User: The target is a four helix bundle protein from Chloroflexales.

Target sequence: MTPFEQQLMERLEDYALRIIAVYNALPDYPASGHQVAQVLGKQLLRSGTSVGANYAEAIRSHSLADKAARQQICIKELEETAYWLRLLVKADLIAALRLESLLAETSELTAIFVASVCKLKNET

Starting nanobody sequence: QVKLEESGGGLVQAGGSLRLSCAASGRTSSLYDMGWFRQTPGKERELVAAIGRTGISIHYADSVKGRFTISRDNAKSTVYLQMNSLKPEDTAVYYCAAYDYLTGKIYWGPGTQVTVSS

In silico complex, binder last:
Amino acid sequence: MTPFEQQLMERLEDYALRIIAVYNALPDYPASGHQVAQVLGKQLLRSGTSVGANYAEAIRSHSLADKAARQQICIKELEETAYWLRLLVKADLIAALRLESLLAETSELTAIFVASVCKLKNET
Amino acid sequence: QVKLEESGGGLVQAGGSLRLSCAASGRTSSLYDMGWFRQTPGKERELVAAIGRTGISIHYADSVKGRFTISRDNAKSTVYLQMNSLKPEDTAVYYCAAYDYLTGKIYWGPGTQVTVSS
């Protein structure tokens, strides 16, 4: 594993922990918004934590095509995660200013994977 | 398009209290998620507290939990930060922020100085 891959893997683990922190901050006792927060929160947790899991598979791949395919999945999970975060804000289930840095990180990680996939496709 | 103006800053002894106010004009504060940031010289702004449009979603930095309370009065287009048990480490310029979740744009006030003497 290269230093870049190790640093990115650590960054994705930190990202997953930040997603978990958002999930734990959502309303967890019954008001009418509680059920919505639970449903949206589960979707957020799955997609946000799957980014690092898919990257771990990508760095173990022996095929440039499989590396690119796995990192395309990372992009899809990041785009889905951004959607759930925005929806939670729009539904007033979490304060937007708490999420500002996480939304920025989501966008930055997406750009990293887009560039990586583009590079891998040019190498095949 | 929204204009924010903070008030209530000043000099206070450690253990004391201050209440900051942020008045919104041009557009009602109810259109925005609101918050307070602070900055000391040579450091980046840090989030202190955030409150959602309806007042239900609230967040505090760990360093201020239990001492600071954010609230909003949408009828007055005003957001408050009640600061109790102040410490010298709370000395900073405090900025009000408004987040437009439709555009992603953040609007800032000019800031108000809070100085806590030991």

Model: All structures and binding changes here are computed predictions, not laboratory measurements.

User: What does S57V do to binding?

Model: It strengthens predicted binding. The binder's Ser57 (numbered sequentially along the chain), in CDR2, hydrogen-bonds to the backbone of target Asp92 and Ile94 and rests against Ile94 and Ala95. Valine gives up those bonds but keeps the packing and adds Leu93. This largely nonpolar target loop seems to suit a small hydrophobic side chain. S57V is carried forward.

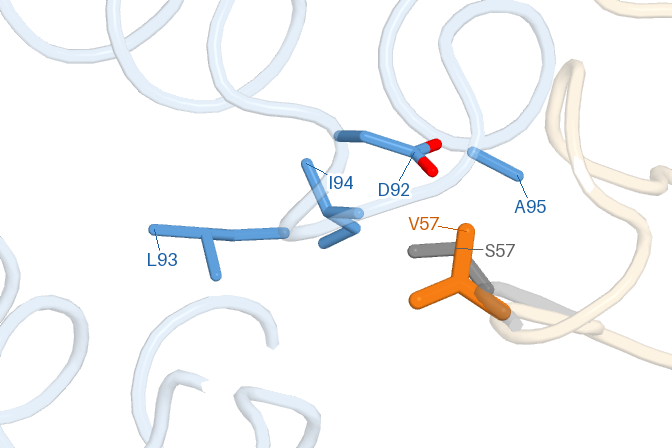
S57V beside target Asp92, Leu93, Ile94 and Ala95, with the old side chain gray, the new one orange and target residues blue. Throughout, dashed lines are the polar contacts of just the one model drawn; a bond that most other predictions lack is treated as absent in the text.

User: Does R53L hurt binding?

Model: Yes, predicted binding falls sharply. Arg53, in the binder's CDR2, hydrogen-bonds to the backbone of target Lys90 and lies against Asp92. With leucine, the binder cannot be placed reliably on the target. Leucine has neither a side-chain hydrogen-bond donor nor a positive charge, which probably matters beside an acidic residue. Arg53 stays.

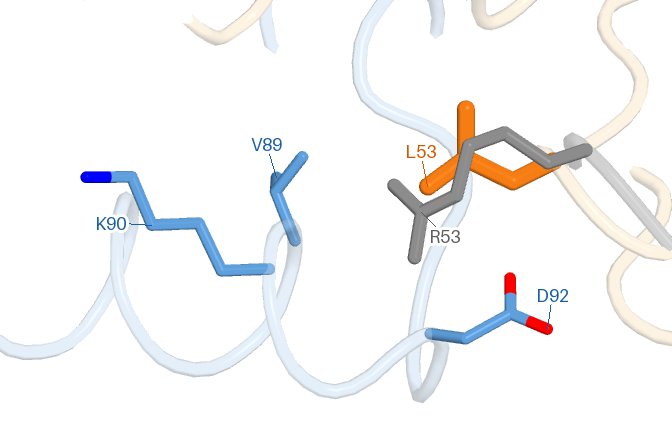
R53L with target Val89, Lys90 and Asp92.

User: If we swap in I56R, does the binder hold onto the target any differently?

Model: Yes, it is predicted to hold on better. Ile56, in CDR2, has no consistent contact with the target. Arginine only grazes target Asp92, while the binder's Arg53 gains a hydrogen bond to the backbone of target Val89. The benefit may come from that bond and from extra positive charge near Asp92. I56R joins the running best.

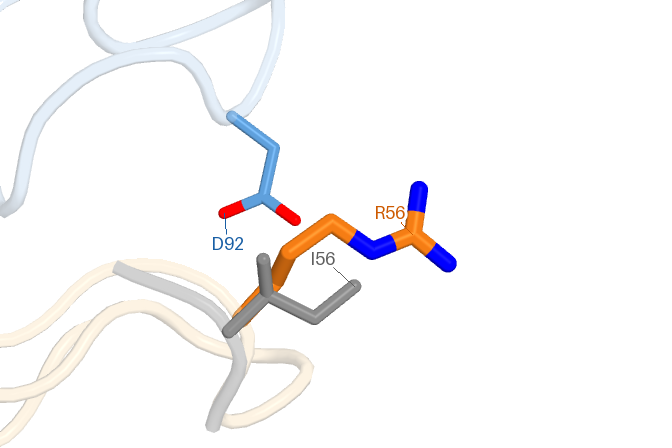
I56R with target Asp92.

User: Does V57I bring about stronger binding than the running best?

Model: No, modelled binding weakens greatly. Isoleucine keeps valine's contacts with target Leu93, Ile94 and Ala95 and adds Asp92, but the binder's Ala50 loses touch with target Leu97. One extra carbon may be enough to shift how CDR2 sits, so touching more residues need not mean a better fit. Val57 remains.

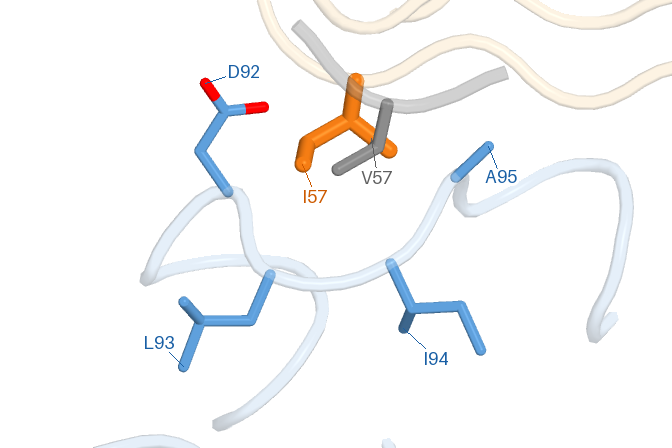
V57I with target Asp92, Leu93, Ile94 and Ala95.

User: Could R53Y cost the binder some of its grip?

Model: Yes, the predicted grip loosens a great deal. Arg53 now hydrogen-bonds to the backbone of target Val89 and Lys90, at the end of a helix. Tyrosine loses both bonds and simply leans on Asp92. The binder's Tyr101 gains contact with Val89, without making up the loss. A rigid, neutral ring apparently cannot replace arginine's flexible reach and charged tip, so the mutation is dropped.

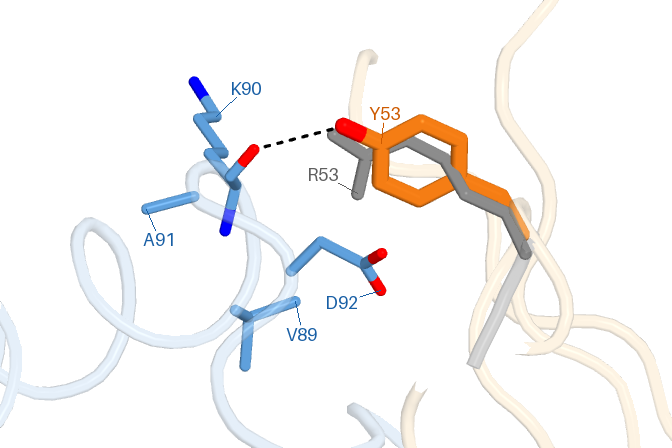
R53Y with target Val89, Lys90, Ala91 and Asp92.

User: Imagine a binder that differs from the running best only by I51L. How would its affinity compare?

Model: Its predicted affinity is far lower. Ile51, in CDR2, only brushes target Ala95, yet the leucine variant has no dependable placement on the target. That faint contact doesn't explain the loss. Isoleucine's branching may help shape CDR2, and it is kept.

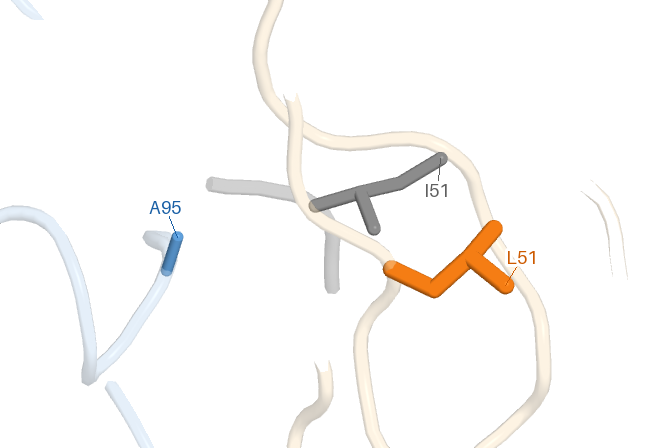
I51L with target Ala95.

User: What does D33V do to binding?

Model: It severely weakens computed binding. The binder's Asp33, in CDR1, touches target Ala96 and hydrogen-bonds to its backbone, but also sits near the like-charged target Asp92. Valine removes that possible repulsion along with the ability to form the bond, and no convincing complex emerges. The bond, at the start of a target helix, probably outweighs the charge penalty. Asp33 stays.

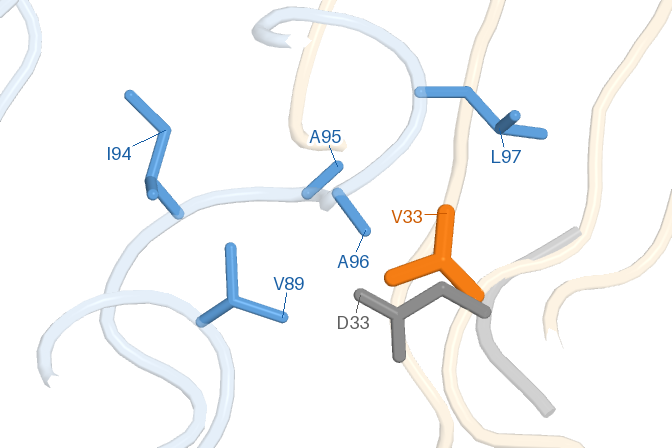
D33V laid onto the earlier design's pose, with target Val89, Ile94, Ala95, Ala96 and Leu97.

User: Does A50V hurt binding?

Model: Yes, it is predicted to hurt badly. Ala50, in CDR2, sits against target Leu97. Valine keeps that contact and reaches target Ala95, but the binder's framework residue Leu47 no longer meets Leu97. The added bulk likely crowds the hollow that receives this leucine. Ala50 is retained.

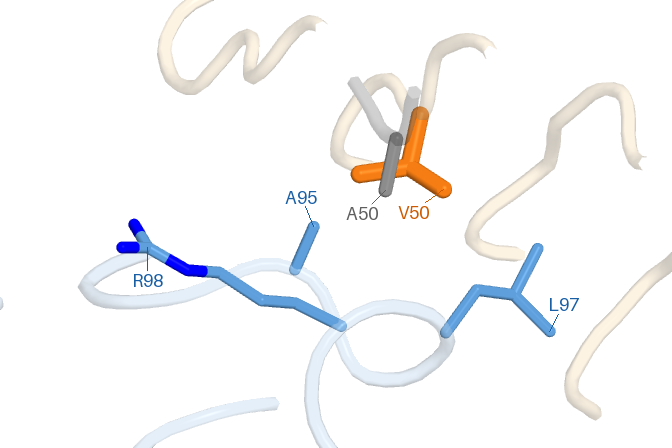
A50V with target Ala95, Leu97 and Arg98.

User: If we swap in G35P, does the binder hold on any differently?

Model: Yes, it is expected to lose much of its hold. Gly35, at the end of CDR1, makes only faint contact with target Leu97, and with proline the binding arrangement becomes uncertain. Glycine may leave room that Leu97 needs, and proline could also distort the binder's backbone. The mutation is set aside.

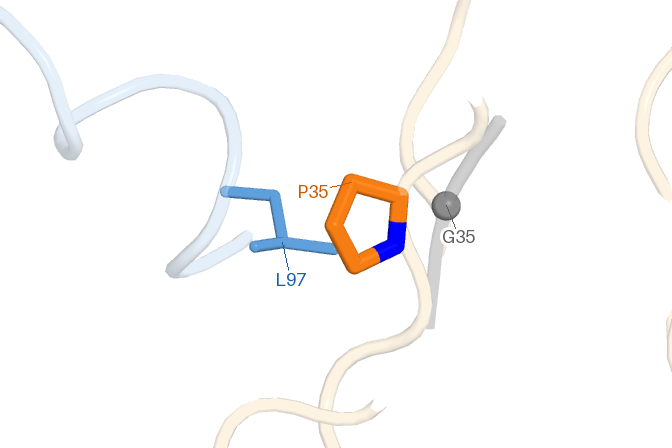
G35P laid onto the earlier design's pose, with target Leu97.

User: Does Y99S bring about stronger binding than the running best?

Model: Yes, stronger binding is predicted. Tyr99, in CDR3, presses against target Ala96 and Leu97. Serine keeps only the Leu97 contact, while the binder's Arg53 gains a salt bridge with target Asp92. Removing the large ring may let the binder settle into a position that favors this charge pair. Y99S is carried forward.

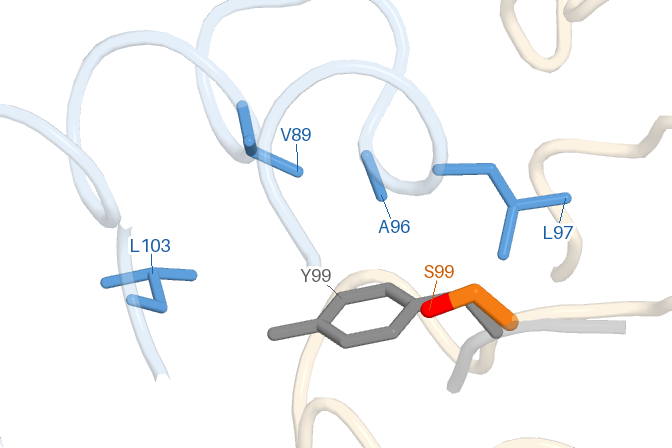
Y99S with target Val89, Ala96, Leu97 and Leu103.

User: Could L102F cost the binder some of its grip?

Model: Yes, the modelled grip loosens. At this CDR3 position, leucine and phenylalanine both just skim target Lys90. The losses lie elsewhere: the binder's Arg53 gives up its packing and salt bridge with target Asp92, and the binder's Ala97 parts from target Leu97. The ring seems to unsettle the interface without adding a useful contact. Leu102 stays.

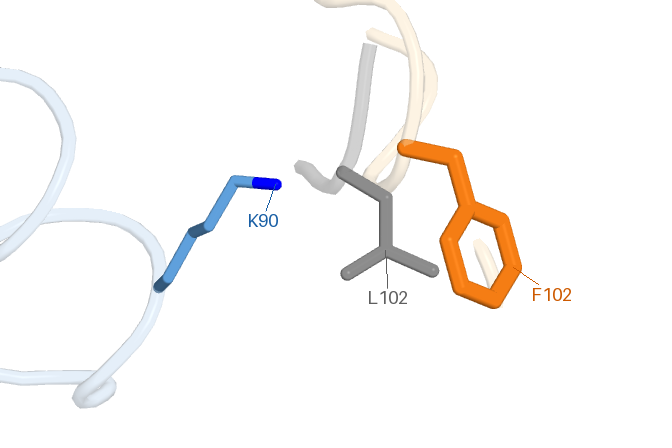
L102F with target Lys90.

User: Suppose the running best changes only by G35I. How would its affinity compare?

Model: Predicted affinity is much lower. Glycine's light touch on target Leu97 gives way to a complex that cannot be modelled with confidence, as with proline. A hydrophobic partner might seem attractive for Leu97, but both results suggest there is little room for a side chain here. Gly35 remains.

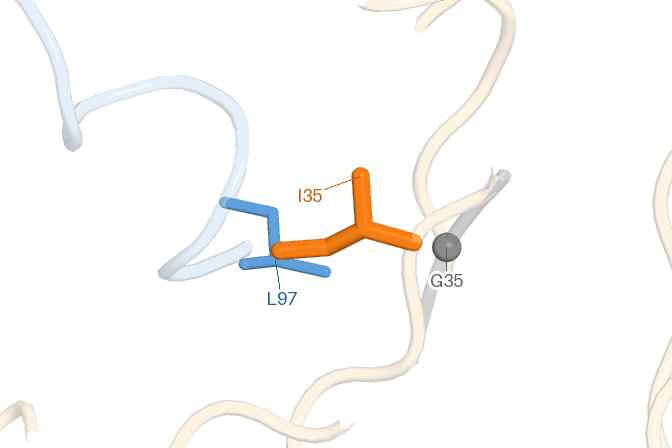
G35I laid onto the earlier design's pose, with target Leu97.

User: What does V57P do to binding?

Model: It weakens predicted binding drastically. Proline still meets target Ile94 and Ala95 but trades Leu93 for Asp92. The binder's Arg53 loses its bonds to the backbone of target Val89 and Lys90, and Ala50 leaves target Leu97, although the binder's Leu47 picks up target Arg98. Like isoleucine, proline appears to shift CDR2, suggesting that valine's shape matters as well as its hydrophobicity. Val57 is kept.

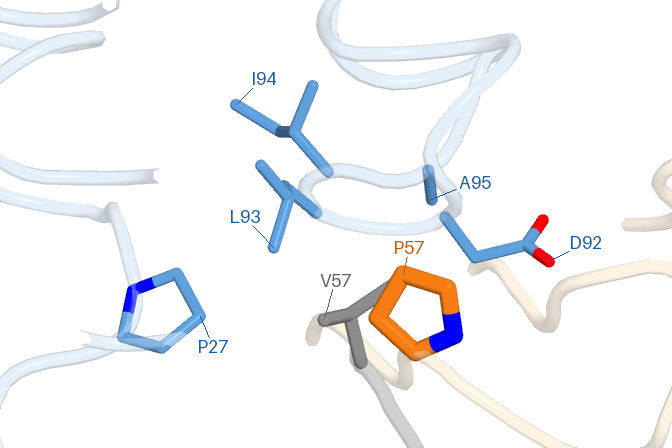
V57P with target Pro27, Asp92, Leu93, Ile94 and Ala95.

User: Does T54A hurt binding?

Model: No, predicted binding is essentially unchanged. Thr54, in CDR2, touches and hydrogen-bonds to target Asp92, whereas alanine hardly reaches it. The binder's Arg56 also loses a bond to the Asp92 backbone, while its Leu102 gains packing against target Lys90. The threonine bond seems dispensable, perhaps because Arg53 still engages Asp92. With no clear gain, the running best keeps Thr54.

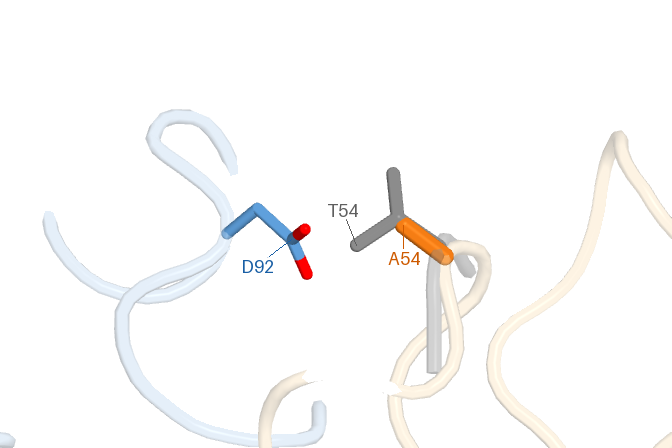
T54A with target Asp92.

User: If we swap in R53H, does the binder hold on any differently?

Model: Yes, its predicted hold is far weaker. Histidine still lies against target Asp92 but lacks arginine's salt bridge to it and the bonds to the backbone of Val89 and Lys90. Histidine is shorter and usually neutral. Together with leucine and tyrosine, it suggests this position needs length, positive charge and hydrogen-bond donors in one side chain. Arg53 stays.

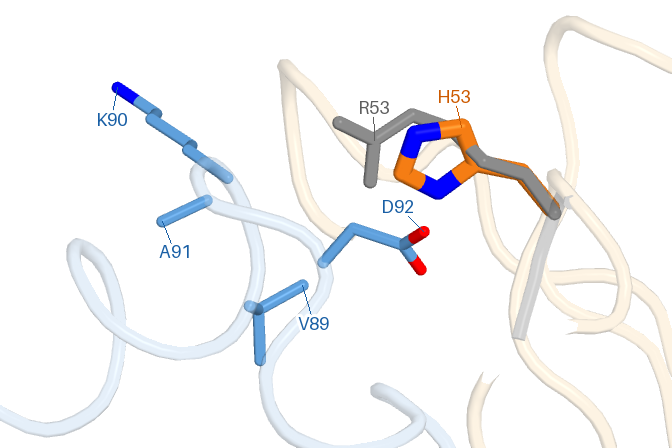
R53H with target Val89, Lys90, Ala91 and Asp92.

User: Does Y101W bring about stronger binding than the running best?

Model: No, computed binding weakens. Tyrosine and tryptophan at this CDR3 position both rest against target Lys90, so the contacts don't account for the drop. The larger ring may simply fit less well. Tyr101 is retained.

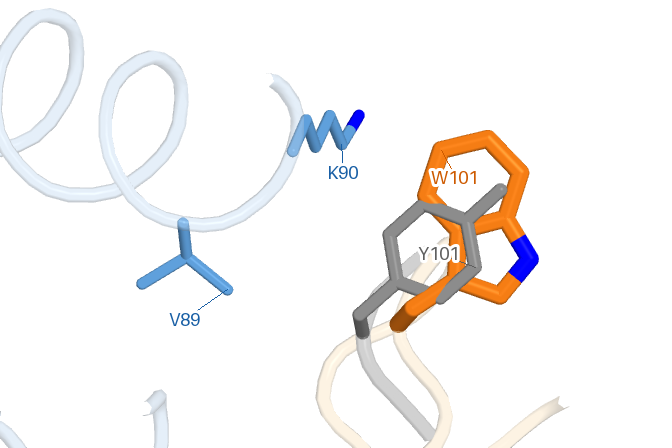
Y101W with target Val89 and Lys90.

User: Which design comes out best, and what does this target want from a binder?

Model: The best carries I56R + S57V + Y99S. Its modelled interface is confident, and it is predicted to bind far better than the starting nanobody.

Final sequence: QVKLEESGGGLVQAGGSLRLSCAASGRTSSLYDMGWFRQTPGKERELVAAIGRTGRVIHYADSVKGRFTISRDNAKSTVYLQMNSLKPEDTAVYYCAASDYLTGKIYWGPGTQVTVSS

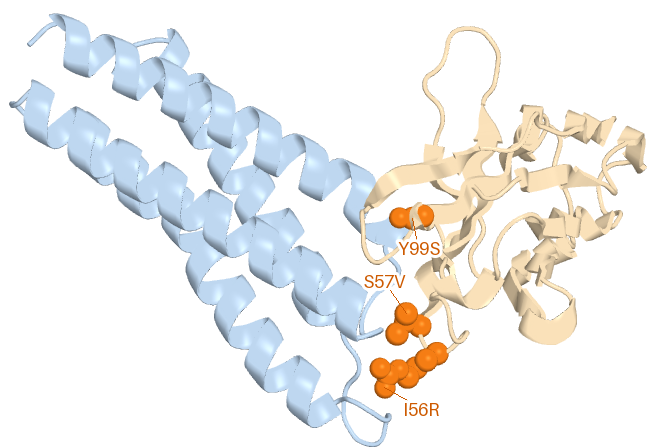
The whole final complex, with the target pale blue, the binder pale orange and side chains that differ from the start as orange spheres.

The predictions favor positive, hydrogen-bonding side chains around target Asp92. The binder's Arg53 forms a salt bridge with it and bonds to the backbone of Val89 and Lys90. In the final model, the binder's Arg56 also pairs with Asp92 and hydrogen-bonds to target Ser32 and the backbone of Ser32, Ala91 and Asp92. Thr54 can give way to alanine with little change.

They also favor a roomy, mostly nonpolar hollow for target Leu97, lined by the binder's Phe37, Leu47, Ala50, Ala97, Ser99 and Ile106. Small residues do best at the binder positions varied there: glycine at 35, alanine at 50 and serine at 99. Valine at 57 suits the target loop from Leu93 to Ala95, and the binder's Asp33 supplies a bond to the Ala96 backbone. The binder's Tyr101 covers target Lys90, and its His59 meets target Arg98, though no step tests that histidine.

The predictions disfavor replacing the binder's Arg53 or Asp33 with the neutral residues tried, crowding target Leu97, putting proline at binder positions 35 or 57, and using larger rings at 101 or 102. Even changes as conservative as I51L and V57I carry a large predicted cost, so shape appears to count as much as chemical class.